# Tuning a nanobody against a secreted alphaproteobacterial protein

The surface covered by this nanobody was a patch of β-strands, flanked by short helical stretches and loops, on a secreted protein from Alphaproteobacteria (the sequence may represent just one domain). Every structure and every effect on binding described here was computed, and none was measured.

Target sequence: MKKYRLATVALMLGSIFMATAAEARPDLRQMSCQQAQNMVRQHGAVVFTTGQHTYSMFVSNRSYCDFNQELFVQYGPTRDHRKCPVAYECKEPLFPRGGFNRWN

Starting nanobody: QVQLVESGGGLVQAGGSLRLSCAASRSISSFFSMGWYRQAPGKQRELVADIFRNGSTIYADSVKGRFTIARDNAKNTAYLQMNSLKPEDTAVYYCNAFLGSSVKDELWGQGTQVTVSS

Here is the predicted structure of the unmutated complex.
Amino acid sequence: MKKYRLATVALMLGSIFMATAAEARPDLRQMSCQQAQNMVRQHGAVVFTTGQHTYSMFVSNRSYCDFNQELFVQYGPTRDHRKCPVAYECKEPLFPRGGFNRWN
Amino acid sequence: QVQLVESGGGLVQAGGSLRLSCAASRSISSFFSMGWYRQAPGKQRELVADIFRNGSTIYADSVKGRFTIARDNAKNTAYLQMNSLKPEDTAVYYCNAFLGSSVKDELWGQGTQVTVSS
């Protein structure tokens, strides 16, 4: 009786560790800003969960972007910062660099 | 609409090999990434491997050294070579793609069953 009751409590507490064994998409809200930044730097590109039903793609450098895209700082909510500058997103700028000519 | 069709799943003995294919209904040369996820019964869907347009790859720790992802732009297909298969690799394998870097550009295949018997 006592062993089963203690084992039951331990299993309930141990479920926290079992939840960390799955390789689901990382949840930005459960990471520190530094952990998130390090993960993008190490992996190159990461899709983070950013909210209950939202995800965002974060890239580490321009080689992930198309020729007509540039890096823009991309923020996200981390455990320790509401607006962590996690890494970058690839976006087309409003005016392509070197492609605009105002004199003609 | 762009579609992803998986093939190559099936039943295999432990230690065996399978090669999964994910064919796209249009050119994949501009896709941001293609990859594979898997889901075993009662578990969360997990990343297996990704390959990005720039050629970089990511693998889950549980498959490193056993699985290899590749893409063939000429055939509009991504491949997952699975070697040294274990019963723990038993799952439905889903092809995943991002047409661009936005999450709204995400596509999924319908999945293919891989079963590894002991």

Numbering runs sequentially along each chain rather than following an antibody scheme. In the starting model, the binder's CDR1 and CDR3 lay against the target's strands around Met57, while CDR2 reached toward target His43 and Tyr64. Framework Tyr37 and CDR3 Glu106 both engaged target Arg25.

Each step was compared with the parent sequence, meaning the best design up to that point, and only improvements were carried forward.

## 1. F32I

F32I produced a large predicted gain. In CDR1, Phe32 had rested against target Met57, Val59 and Tyr64, and isoleucine kept Met57 and Tyr64 while the pose shifted. Binder Asn54 traded its hydrogen bond with target Ser63 for one with the Gln42 backbone, Phe52 moved from target Tyr64 to His43, and Arg53 settled against Tyr64. The smaller side chain probably let CDR2 seat better. This design became the parent sequence.

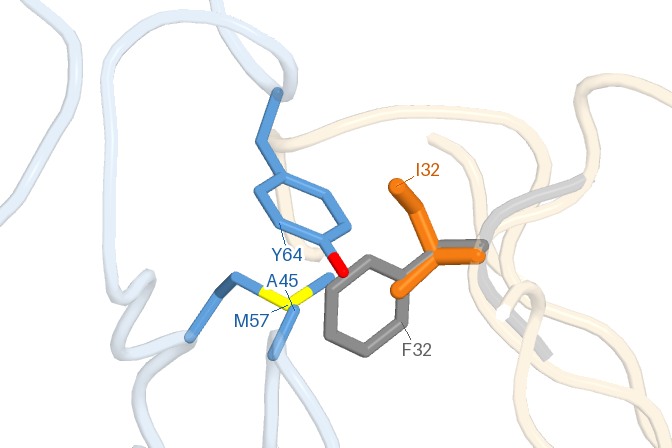
F32I near target Ala45, Met57 and Tyr64, with the old binder overlaid on the new pose (old side chain gray, new one orange, target residues blue). Here and below, any dashes link polar atoms that lie close in one sampled model; some don't hold up in repeat predictions, and the text doesn't count them.

## 2. I58M

Predicted affinity rose with I58M. This CDR2 residue had contacted target Met39 and His43; methionine kept Met39 and reached Pro26 in place of His43. Its longer, flexible chain may have suited those nonpolar partners better, although binder Phe98 lost contact with target Arg25. Met58 was carried forward.

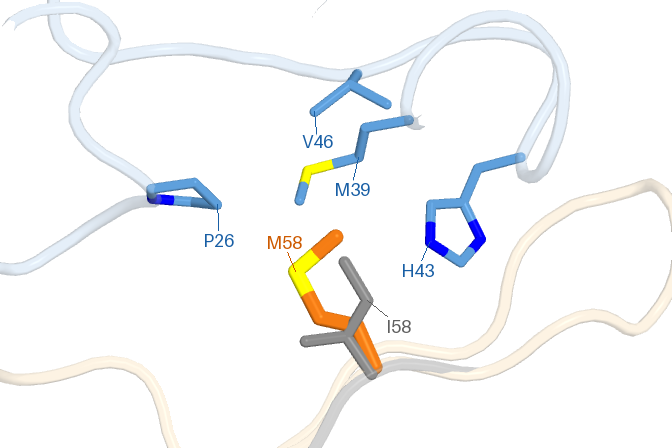
I58M beside target Pro26, Met39, His43 and Val46.

## 3. V103A

V103A was predicted to diminish binding. Valine in CDR3 had lain against target Ser56 and Met57, whereas alanine only grazed Tyr55. A lone methyl group was apparently too small to cover this part of the strand, so Val103 stayed.

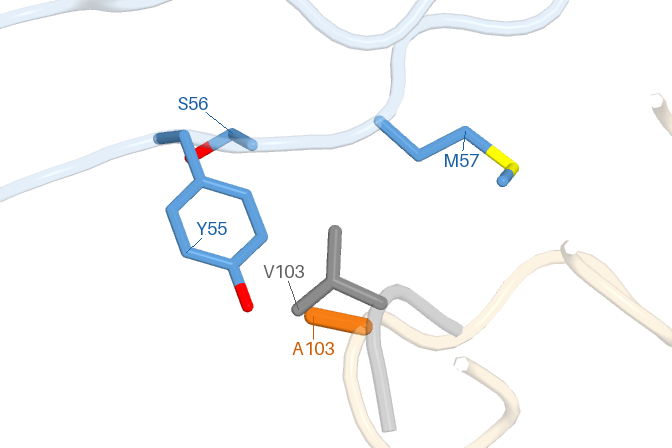
V103A with target Tyr55, Ser56 and Met57.

## 4. I32F

With I32F, predicted affinity fell sharply. Restoring phenylalanine recovered contact with target Val59 and drew binder Phe52 and Asn54 back to Tyr64. However, Phe52 left target His43, Arg53 exchanged its hydrogen bond to Ser63 for a salt bridge with Asp66, and binder Leu47 lost its backbone bond to target Glu23. As in step 1, the ring seemed to impose a poorer arrangement on CDR2.

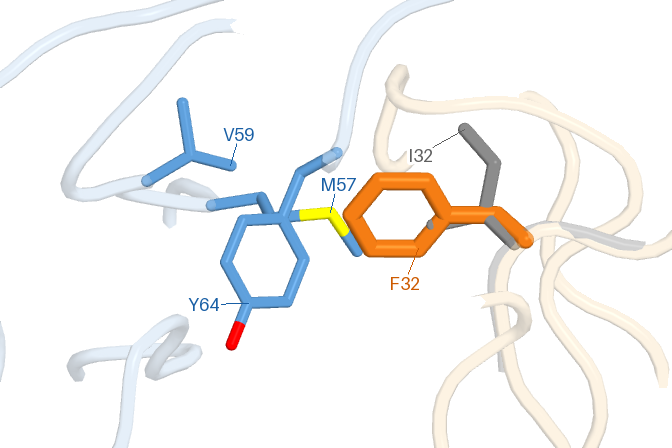
I32F near target Met57, Val59 and Tyr64, with the old binder overlaid on the new pose.

## 5. F52Y

F52Y left predicted affinity essentially unchanged. The CDR2 ring still sat on target His43 and Ala45, though no longer on Val46, and the added hydroxyl made no evident hydrogen bond. The parent sequence kept phenylalanine.

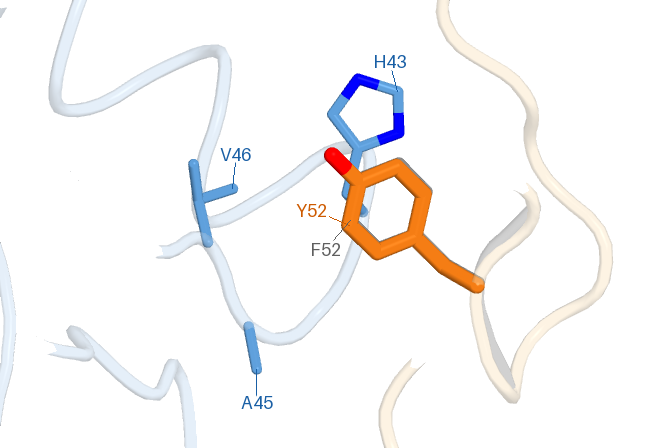
F52Y against target His43, Ala45 and Val46.

## 6. R53L

A large predicted loss followed R53L. Arginine in CDR2 had hydrogen-bonded to target Ser63 and lain along Tyr64. Leucine, whose side chain cannot form hydrogen bonds, ended up against Cys65 and Asp66, and binder Met58 came away from target Met39. This partly polar edge seemed a poor home for a purely hydrophobic group.

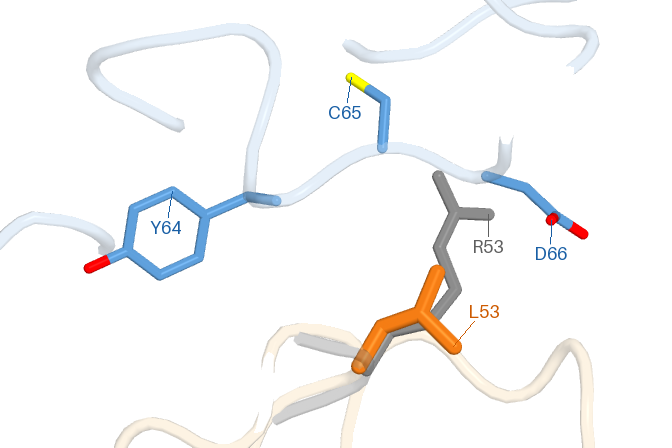
R53L near target Tyr64, Cys65 and Asp66, with the old binder overlaid on the new pose.

## 7. R53S

R53S also lowered predicted affinity, though less severely. Serine lost the bond to target Ser63 and only brushed Tyr64. Together, the two replacements suggested that this position needed both reach and a polar tip, which arginine supplied.

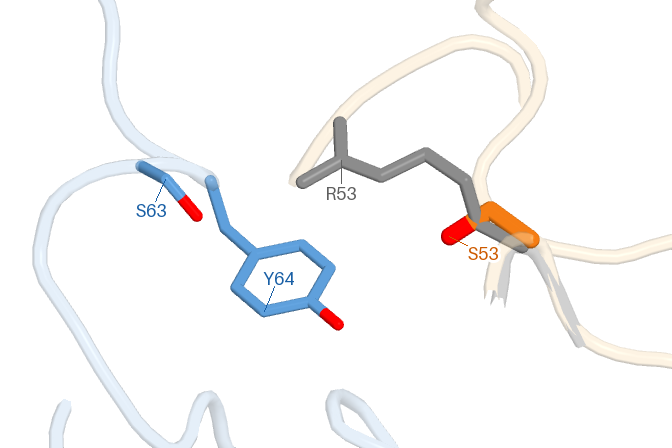
R53S with target Ser63 and Tyr64.

## 8. S102M

Predicted affinity dropped steeply with S102M. This CDR3 serine had no consistent target contact, and methionine made only a glancing one with Cys90. Meanwhile, binder Met58 lost target Met39 and binder Val103 lost target Ser56, so the added bulk may have disturbed the fit elsewhere.

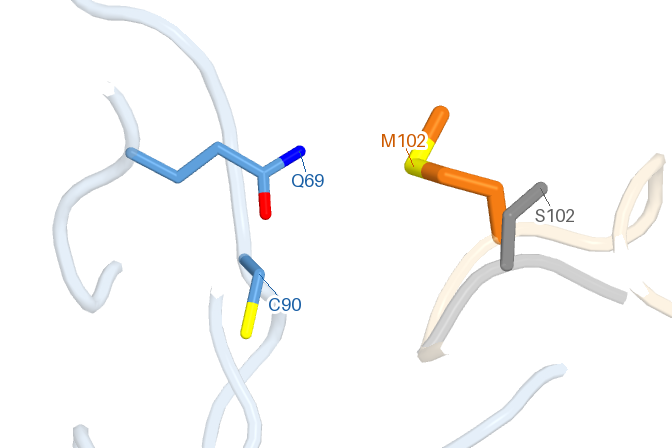
S102M near target Gln69 and Cys90.

## 9. N54H

N54H was predicted to diminish binding greatly. Asparagine in CDR2 had hydrogen-bonded to the backbone of target Gln42 and His43 while resting against His43. The variant could not be placed reliably, so its contacts were unknown. Plausibly, the bulkier ring could not reproduce the amide's bonding geometry.

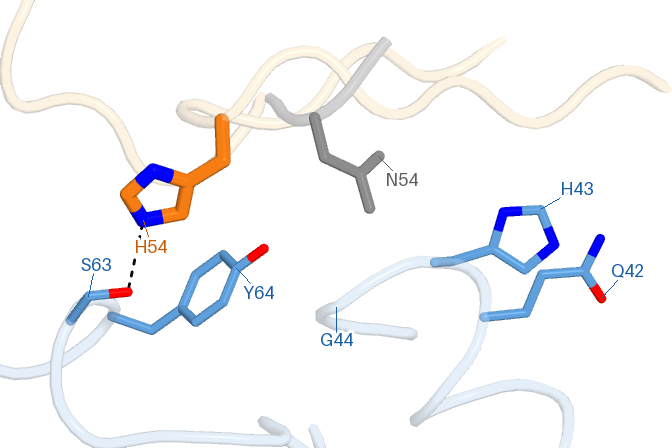
N54H near target Gln42, His43, Gly44, Ser63 and Tyr64.

## 10. T57A

T57A gave a predicted loss. Both threonine and alanine at this CDR2 position made only marginal contact with target His43, so the contacts did not explain the result. Threonine favors β-strands and may have supported the binder's own structure.

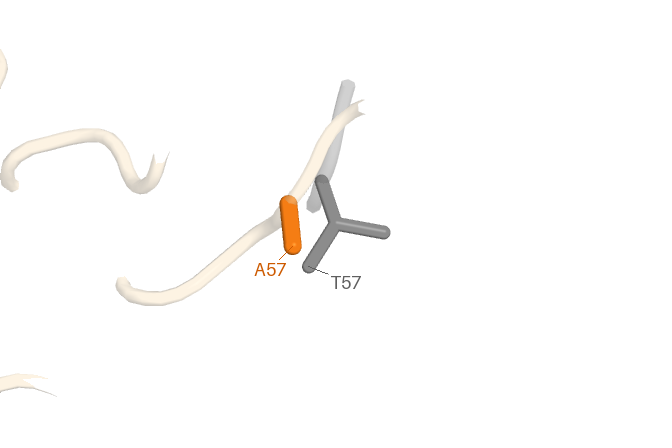
T57A, with no target residue close enough to be drawn.

## 11. S101V

Predicted affinity fell with S101V. Serine in CDR3 had touched target Cys90, and valine added Val59 and Tyr64. However, binder Phe52 lost target Ala45 and Arg53 lost its bond to target Ser63. The extra hydrophobic contact seemed to come at the expense of CDR2.

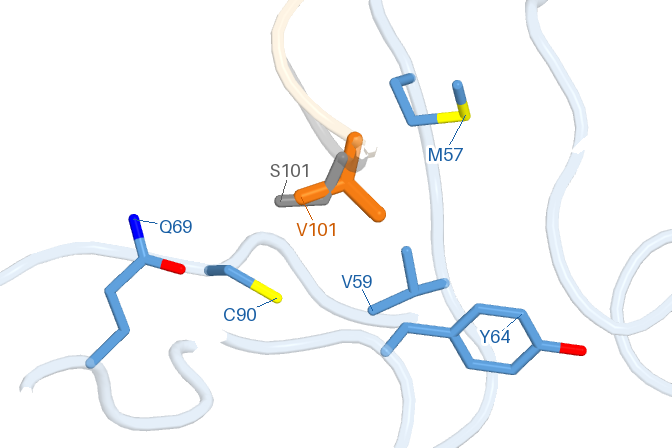
S101V among target Met57, Val59, Tyr64, Gln69 and Cys90.

## 12. S33I and F52Y

Together, S33I and F52Y were predicted to boost binding. Ser33 in CDR1 had made no lasting contact, while isoleucine lightly touched target Ala45, Val46, Val47 and Met57. Tyr52 kept phenylalanine's partners, binder Phe98 gained target Tyr55, and binder Leu47 lost its backbone bond to target Glu23.

Since F52Y alone had been neutral on the same parent sequence, the gain probably depended on Ile33 facing this hydrophobic patch, perhaps in cooperation with tyrosine. Both replacements entered the parent sequence.

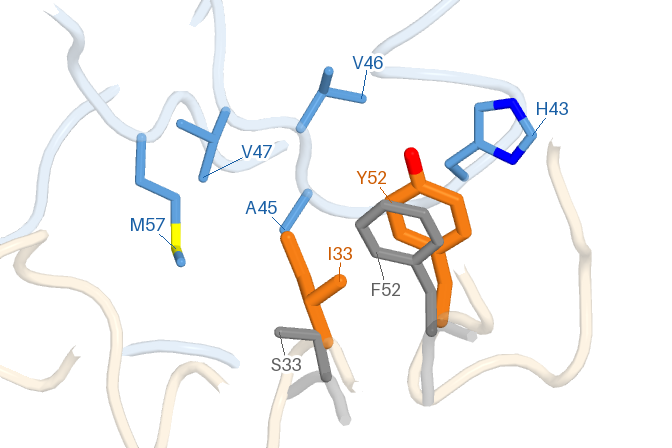
S33I and F52Y with target His43, Ala45, Val46, Val47 and Met57.

## 13. F98W

F98W made little difference to predicted binding. Tryptophan in CDR3 covered target Val47, Tyr55 and Met57, just as phenylalanine had. Binder Ile33 sat more firmly on target Met57, but Val103 lost target Ser56. The site appeared to accept either ring, and Phe98 was retained.

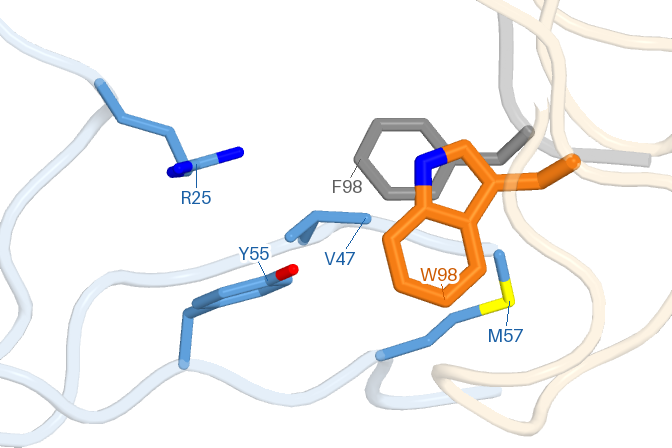
F98W with target Arg25, Val47, Tyr55 and Met57.

## 14. E106W

The predicted loss from E106W was large. Glutamate in CDR3 had formed a salt bridge with target Arg25, and had both hydrogen-bonded to and rested on Tyr55. No trustworthy pose emerged for tryptophan, but removing the charge that complemented Arg25 was a likely contributor.

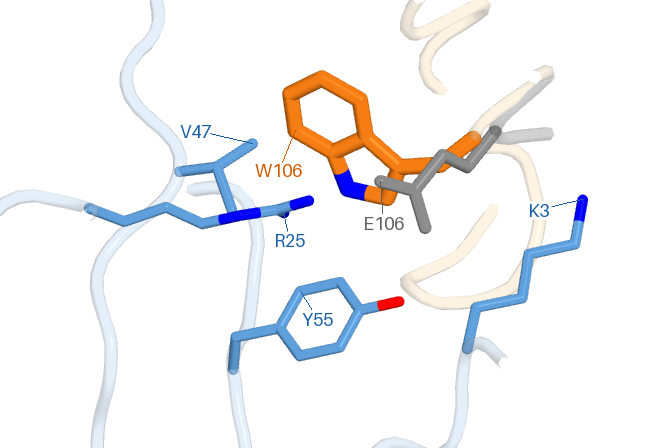
E106W near target Lys3, Arg25, Val47 and Tyr55, with the variant overlaid on the earlier design's pose.

## 15. S56F

S56F sharply reduced predicted affinity. The binder's Ser56, in CDR2, had hydrogen-bonded to target His43, whereas phenylalanine simply leaned on Gln42 and His43. Framework Glu46 and Leu47 also regained contact with target Glu23, bringing two acidic residues together. The polar site apparently preferred a small hydrogen-bonding partner to a large ring.

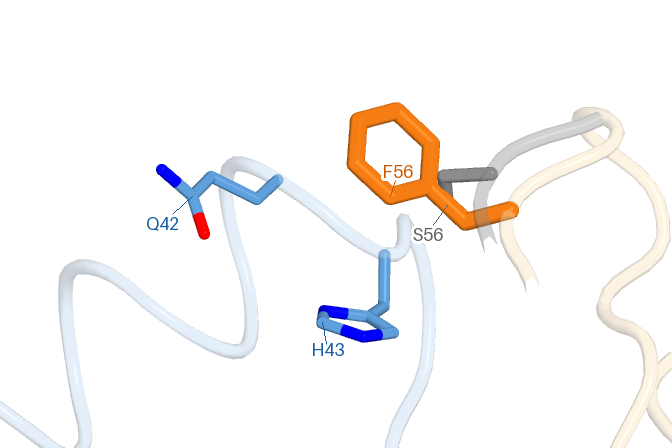
S56F beside target Gln42 and His43.

## 16. Y52W and N54P

Combining Y52W with N54P caused a large predicted loss. Tryptophan left target His43 and spread across Ala45, Val46, Val47, Met57 and Tyr64. Proline touched target Tyr64 but could not replace asparagine's bonds to the Gln42 and His43 backbone.

Binder Ile32 also lost target Met57 and Tyr64, and Arg53 swapped its bond to the target's Ser63 backbone for a salt bridge with Asp66. Neither replacement was tested alone, so their contributions could not be separated.

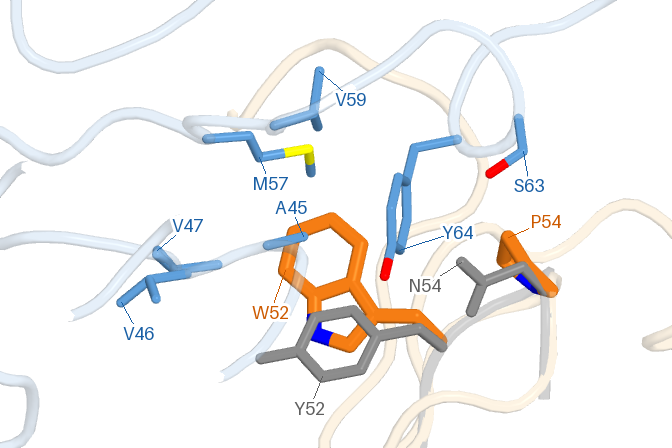
Y52W and N54P near target Ala45, Val47, Met57, Ser63 and Tyr64, with the old binder overlaid on the new pose.

## 17. D105R

Predicted affinity held roughly steady with D105R. Aspartate in CDR3 had no stable target partner, and arginine only skimmed Asp66. Binder Ile33 and Val103 picked up some hydrophobic contact without evident benefit. The position seemed tolerant of either charge, and the parent sequence stayed as it was.

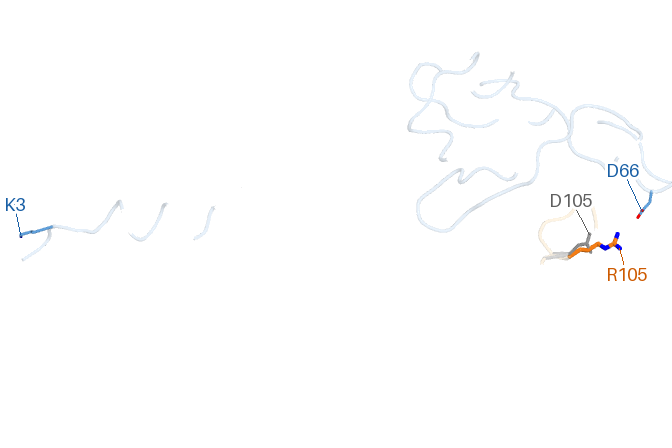
D105R near target Lys3 and Asp66.

## 18. I33V and L107G

The pair I33V and L107G was predicted to diminish binding substantially. The shorter Val33 lost isoleucine's light contacts with target Ala45, Val46, Val47 and Met57, although binder Val103 gained Met57. Position 107 had no steady target contact either way, but glycine may have loosened the base of CDR3. Either change, or both, could have been responsible.

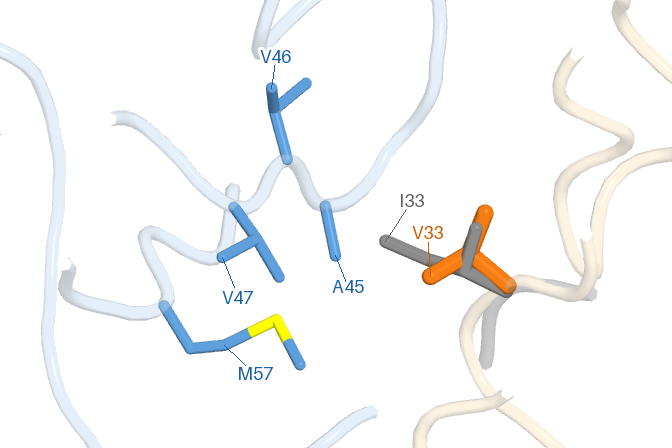
I33V with target Ala45, Val46, Val47 and Met57.

## 19. E106D

E106D brought a large predicted loss. Aspartate preserved the negative charge, yet it lost the salt bridge to target Arg25 and the hydrogen bond to Tyr55, which it now only grazed. Being one methylene shorter, it probably could not reach. Alongside E106W, this suggested that both charge and length mattered.

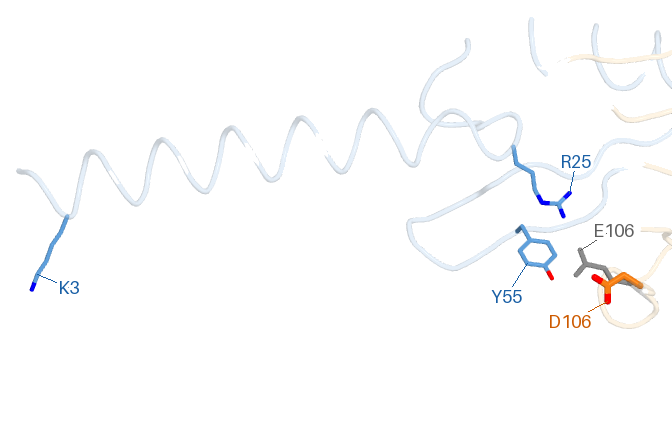
E106D near target Lys3, Arg25 and Tyr55.

## The best design and what this target wants

The best design came from step 12 and carried F32I, S33I, F52Y and I58M. Its predicted affinity was far above that of the starting nanobody, and its interface was modelled with confidence.

Final nanobody: QVQLVESGGGLVQAGGSLRLSCAASRSISSFIIMGWYRQAPGKQRELVADIYRNGSTMYADSVKGRFTIARDNAKNTAYLQMNSLKPEDTAVYYCNAFLGSSVKDELWGQGTQVTVSS

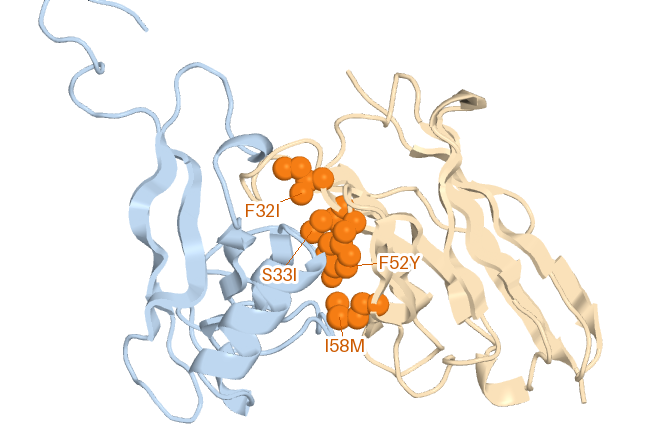
The whole final complex, with the target in pale blue, the binder in pale orange and side chains that differ from the start as orange spheres.

Over the target's strands, from Ala45 to Val47 and Tyr55 to Met57, the predictions favored well-fitted hydrophobic side chains. On the binder, that meant isoleucine at 32 and probably 33, phenylalanine or tyrosine at 52, phenylalanine or tryptophan at 98, and valine rather than alanine at 103. Methionine at 58 suited target Pro26 and Met39.

Around that center, the predictions favored polar groups with the right reach: binder Asn54 and Ser56 for target Gln42 and His43, Arg53 for target Ser63 and Tyr64, and Glu106 for target Arg25 and Tyr55. Framework Tyr37 also bonded to Arg25 but was never varied.

The predictions argued against phenylalanine at binder position 32, added hydrophobic bulk at 56, 101 or 102, alanine at 57, and shortening the side chains at 53 or 106. Extra contact generally did not pay when it displaced the hydrogen bonds made by CDR2.